The site on dTDP-4-dehydrorhamnose 3,5-epimerase from Candidatus Methylopumilus planktonicus is built largely of loops. Prolines and aromatic rings lie among exposed backbone groups and charged side chains, so a helical binder has to cover nonpolar surface while accommodating its polar neighbours. All structures and outcomes here are computed, and none has been checked by experiment.

Target sequence: MRFSSLEIPDVLLIEPKIFEDERGIVFESYRENLIEEKIGRKISFVQENICVSKKGFVRGLHYQTYPMEQDKLVRVTRGEVFDVVVDLRKNLPTFGQYITQVLSSKNRKQLFIPFGFAHGFLTLSDESEFSYKLSNYYSPENQHCLLWSDPQLAIPWPYDFKRIKASIRDQQGHFFDHTNLEASKID

Starting minibinder: SSYSLSELSAMAEKVIKELLKLEREKEEAKEAGDKEKLKKASKEHKKVYKELKEIYKQFKKKAKENGSLTPKEEKMLYRMELALYVLK

Folding the sequences together gives this model.
Amino acid sequence: MRFSSLEIPDVLLIEPKIFEDERGIVFESYRENLIEEKIGRKISFVQENICVSKKGFVRGLHYQTYPMEQDKLVRVTRGEVFDVVVDLRKNLPTFGQYITQVLSSKNRKQLFIPFGFAHGFLTLSDESEFSYKLSNYYSPENQHCLLWSDPQLAIPWPYDFKRIKASIRDQQGHFFDHTNLEASKID
Amino acid sequence: SSYSLSELSAMAEKVIKELLKLEREKEEAKEAGDKEKLKKASKEHKKVYKELKEIYKQFKKKAKENGSLTPKEEKMLYRMELALYVLK
């Protein structure tokens, strides 16, 4: 299992070691002690969601605020997505920067996303199956959506943005400039 | 045209920020039930939106005259297109 830092070092790219023979492949998709070693703290994933999405749909960009912040471990089990992570940690020089990654069942890339980031993805294949582990339960009162089409961020979706589809809730995400980032709400 | 791509980019950034500010003012007016504030912000939004459309038109014209765009200029063109679509 290989760990790499990205443009925002706290976001980790994880690439599993693949063992292949004539039957196919096997790999460890999750190893808690290695992740904890890299991030320097304990992690407990308490919920895992599976999303199945059609081509051209975006989900996100989602985050939860204090006291229900979420670390996320994300991967694609089928298909391919364009994954986006936006830094919402107001007191850091990386605030408002973002990471993009293509995640697929073929490249088997995963992301560890610490709390303080908004996260979403666009399905590039006909269908995608997306798995994410969460360190806190879903909390409707603390969940927020950053607009995927925010013109200040101008996330470079590899798709005609006029054809991108999203849920009503995700279409009503807040603008980045309107993010409420008081220290007591996103630390 | 008299403006460079760099000048048009700086103008576009300023106008997009103003449009986002006006979106916030419209939201605040709706939450407060302040119809007068909403009307004023909506009127100003239309004015500033037209300014962005003009900057975009000039930017495309200048880009065509130059024959190509740098990656930074391509990103600004994309940002203006996105803003015109989202902030309409």

The 88-residue binder meets the site with helices 1 and 3. Below, every residue numbered 98 or higher belongs to the target, and all others to the binder.

## Round 1: L82Y

Binder L82, on helix 3, rests against target S149, P151, A154 and F161. With tyrosine there, the modelled interface deteriorates sharply. Y82 keeps those partners and hydrogen-bonds to the I155 backbone, but binder Y78 loses its own bond to that backbone and its contact with A154. The larger ring probably crowds its neighbour.

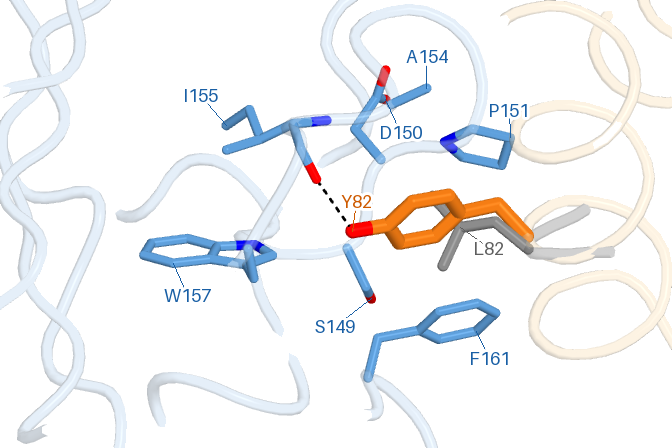
L82Y beside P151, A154, I155 and F161, with the old side chain gray, the new one orange and target residues blue. The close-ups each come from a single predicted structure, whose polar contacts are dashed; only those that persist from model to model count as bonds in the text.

## Round 2: E13L+E27K

On helix 1, E13 has no lasting target contact and E27 only grazes H178. The pair is predicted to stabilize the complex and becomes the best design so far. L13 stays clear of the target, while K27 forms a salt bridge with E182. Reversing a charge near that acid is a plausible explanation, though neither change is tested alone.

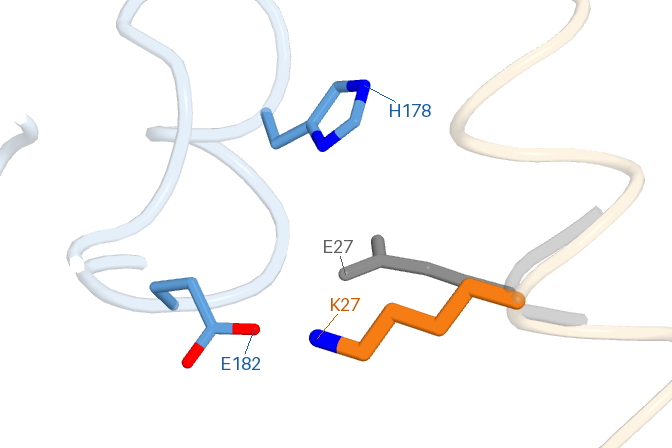
E27K with target H178 and E182.

## Round 3: K17R

K17, on helix 1, makes no persistent contact with the target. Predicted affinity is essentially unchanged with arginine, which is not kept. R17 preserves the charge and likewise finds no partner.

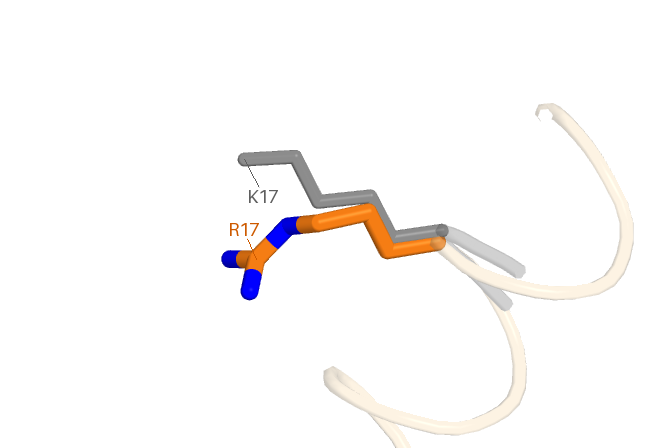
K17R, with no target residue near enough to draw.

## Round 4: Y78V

Y78, on helix 3, lies across A154, I155, P156 and F161 and hydrogen-bonds to the I155 backbone. Valine is disfavored by the calculation. It loses all of these contacts, apparently being too short to reach the loop.

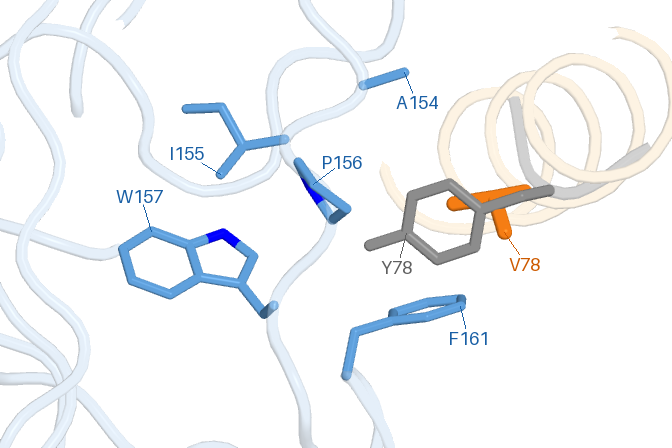
Y78V beside target A154, I155, P156 and F161.

## Round 5: Y78L

Leucine now replaces the same tyrosine, with its ring contacts and backbone bond. The change is predicted to be tolerated, without a gain that would keep it. L78 gives up I155 but still reaches A154, P156 and F161, suggesting that nonpolar coverage matters more than the hydrogen bond.

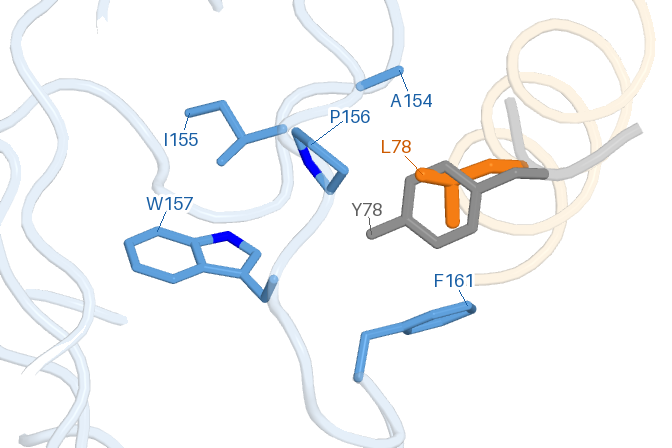
Y78L with the target loop from A154 to W157, and F161.

## Round 6: L20T+R24K

On helix 1, L20 touches Q152, F175 and D177, and its backbone hydrogen-bonds to H178. R24 leans on H178 and L181. The calculation shows no clear preference, so both stay as they were. T20 retains only F175 and K24 disengages, while L82 loses A154 and V86 loses S149. The contacts do not explain why this costs so little.

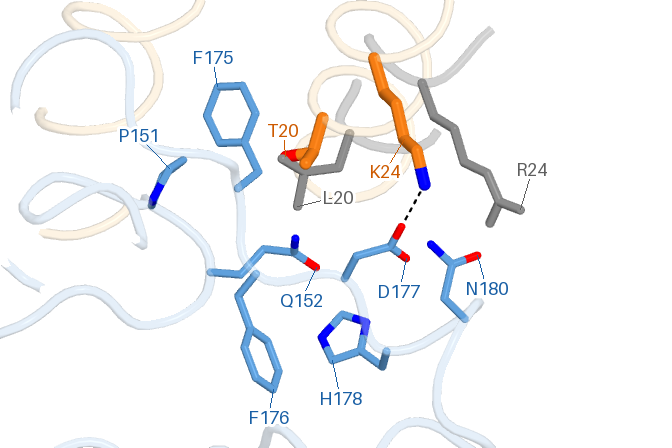
L20T+R24K near target Q152, F175, D177 and H178.

## Round 7: K75S+Y85L

On helix 3, K75 hydrogen-bonds to target Y98, and Y85 lies against F161 and K162. Predicted affinity is lower with both replaced. S75 loses its target contact and L85 keeps only F161. Nearby, Y78 loses P156, R79 no longer rests on P151, and V86 trades S149 for P151. Either shortened side chain could be responsible.

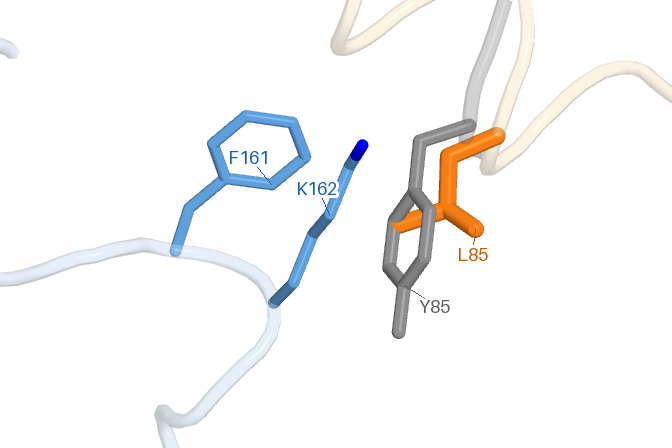
Y85L beside target F161 and K162.

## Round 8: Y78N

Asparagine takes the place of the ring that spans A154 to P156 and F161. This is predicted to destabilize the complex. N78 merely brushes F161, and the bond from K75 to Y98 disappears. A short amide seems a poor cover for this nonpolar patch.

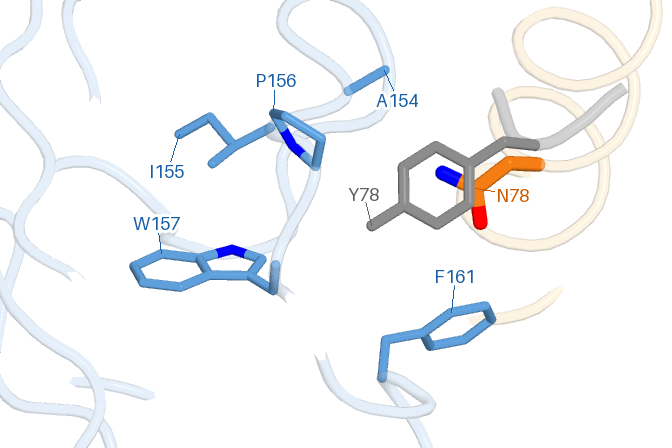
Y78N near target A154, P156 and F161.

## Round 9: K75E+A83M

K75 bonds to Y98, and A83, also on helix 3, sits against P151. The combination is predicted to be severely damaging. E75 loses the bond, while M83 still touches P151. V86 gains L147, but the contacts of Y78 with P156, R79 with P151 and L87 with F175 loosen. Methionine's bulk may shift the helix, though the charge reversal could equally be the cause.

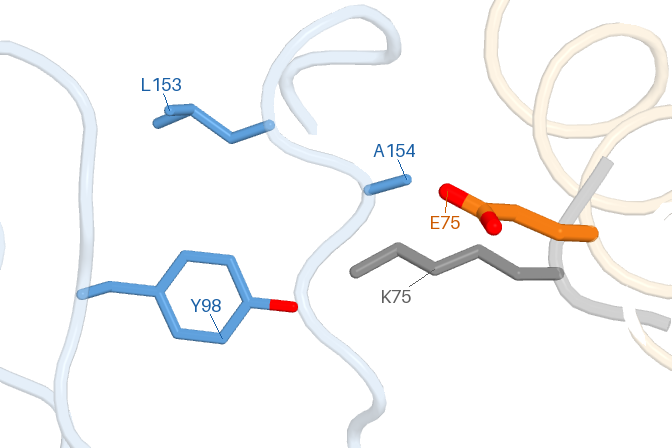
K75E with target Y98, L153 and A154.

## Round 10: R24K

R24, which rests on H178 and L181, now changes by itself. The modelled interface holds about level, and arginine stays. K24 has no lasting target contact, so the arginine's contacts appear to contribute little in this design.

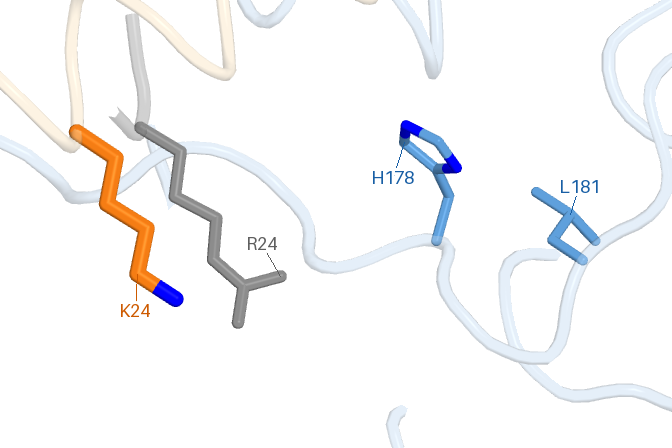
R24K beside target H178 and L181.

## Round 11: L82V

Valine replaces the leucine lying among S149, P151, A154 and F161. The calculation disfavors it. V82 reaches only P151 and F161, and Y78 no longer lies against I155. Where tyrosine seemed too bulky, valine probably leaves the space underfilled.

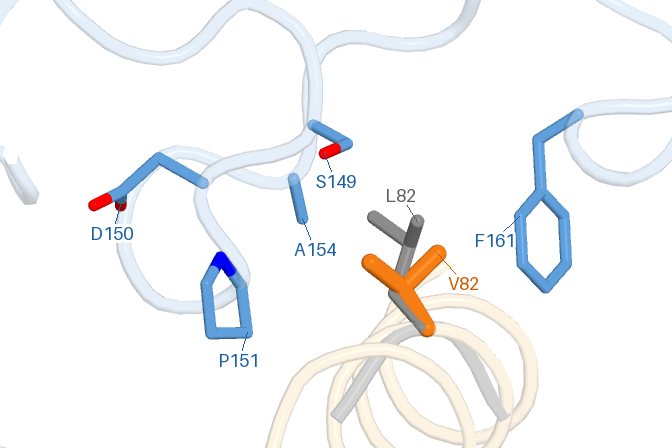
L82V among target S149, P151, A154 and F161.

## Round 12: L20V

L20 contacts Q152, F175 and D177, with a backbone bond to H178. Valine is predicted to be advantageous and joins E13L+E27K in the best design so far. V20 nestles against F175 and H178, and salt bridges appear from K17 to D177 and from R24 to E182. A compact nonpolar side chain may let helix 1 settle nearer these acids. The similarly sized threonine gave no gain, but it is polar and came with R24K.

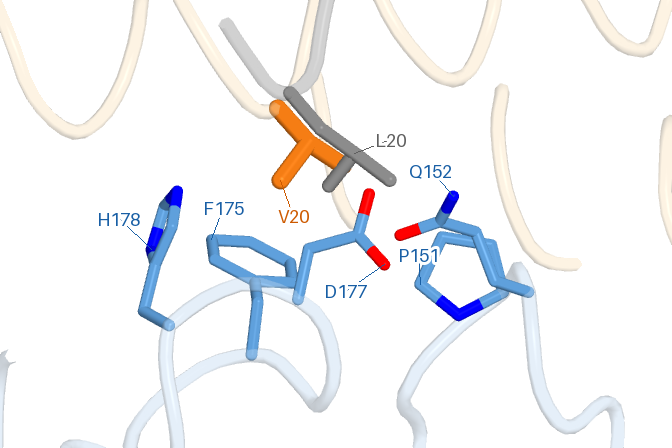
L20V near target Q152, F175, D177 and H178.

## Round 13: L87F

L87, at the end of helix 3, touches P151 and F175. Phenylalanine leaves predicted affinity about where it was and is not adopted. F87 keeps both partners, and P151 gains contact with binder V86 while losing I16. There seems to be room for a ring, but little to gain from it.

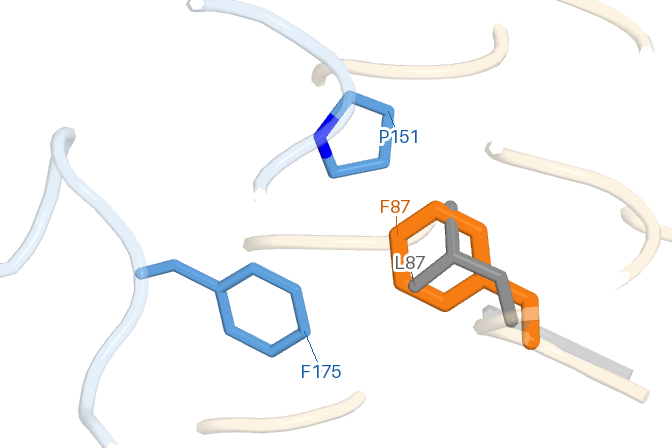
L87F with target P151 and F175.

## Round 14: L82F

In the best design so far, L82 contacts S149, P151 and F161. Phenylalanine is predicted to destabilize the complex greatly. F82 gains W148 and A154 but loses P151. Although V20 picks up Q152, the K17 and R24 salt bridges break, as does the bond from R79 to the P151 backbone. As with tyrosine, the ring likely displaces the surrounding interface.

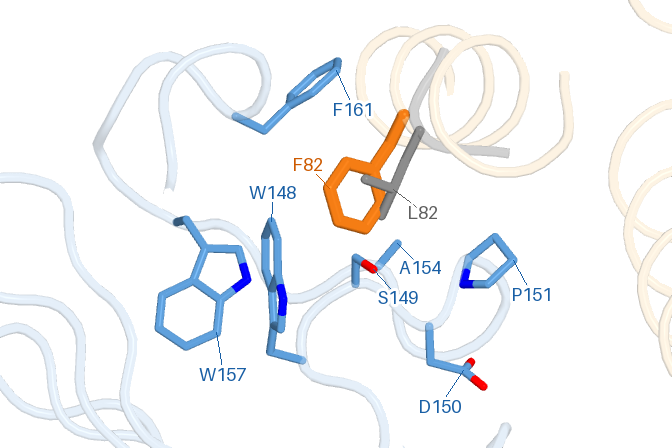
L82F among target W148, S149, P151, A154 and F161.

## Round 15: K17R+L87F

K17 now pairs with D177, and L87 touches P151 and F175. Together the changes are predicted to be neutral, and neither is kept. R17 only skims Q152, while F87 retains leucine's partners. R24 loses H178 and E182, and I16 loses P151, but V20 gains Q152 and V86 gains P151. The level result cautions against crediting salt bridges alone for the gain from L20V.

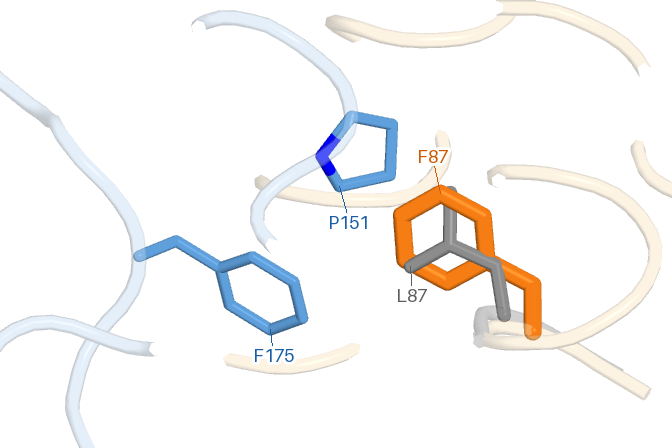
L87F beside target P151 and F175.

## Round 16: Y78S

Serine replaces the tyrosine that covers A154, I155, P156 and F161. The modelled interface deteriorates. S78 has no lasting target contact, which suggests that a hydroxyl is of little use without the reach of the ring.

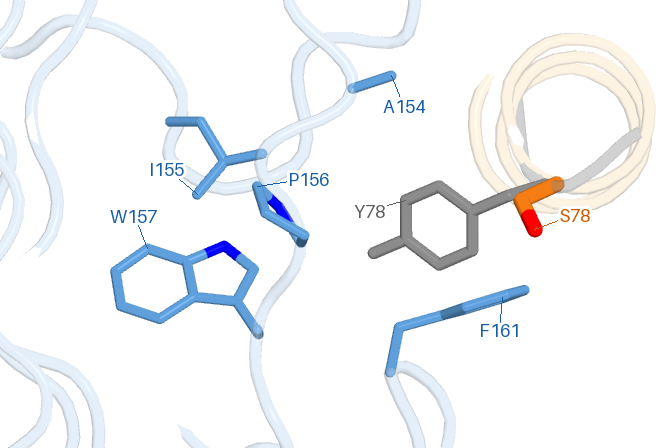
Y78S near target A154, I155, P156 and F161.

## The resulting design

The best design overall carries E13L+L20V+E27K. The calculation strongly favors it over the start and models its interface with confidence.

Final sequence: SSYSLSELSAMALKVIKELVKLEREKKEAKEAGDKEKLKKASKEHKKVYKELKEIYKQFKKKAKENGSLTPKEEKMLYRMELALYVLK

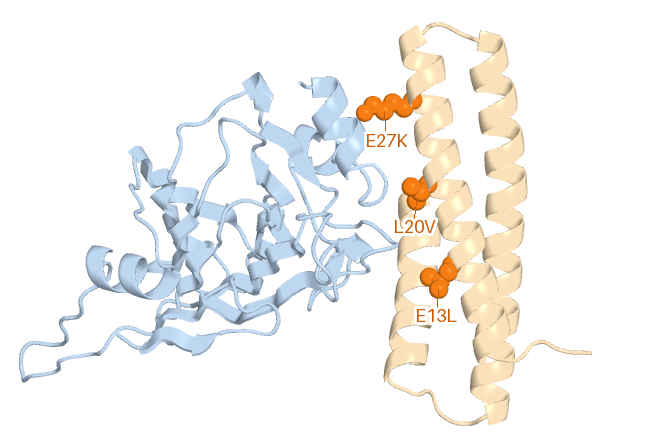
The whole final complex, with the target pale blue, the binder pale orange and side chains that differ from the start as orange spheres.

## What this target wants

The predictions favor a closely fitted nonpolar face on helix 3, covering target P151, A154, P156 and F161. Binder position 82 is the most demanding one tested: leucine fits, valine is disfavored, and aromatic rings are strongly disfavored. Position 78 needs nonpolar reach, from tyrosine or leucine, so avoid short side chains there. Position 87 accepts leucine or phenylalanine against P151 and F175.

Keeping K75, A83 and Y85 is prudent, although their replacements were disfavored only in pairs. R79, which bonds to the target backbone, is never varied.

On helix 1, the predictions favor compact valine at 20, against F175 and H178. Lysine at 27, facing E182, is favored in combination with E13L, while lysine and arginine fare alike at 17 and 24. Above all, avoid extra bulk at 82, where new contacts come at the expense of their neighbours.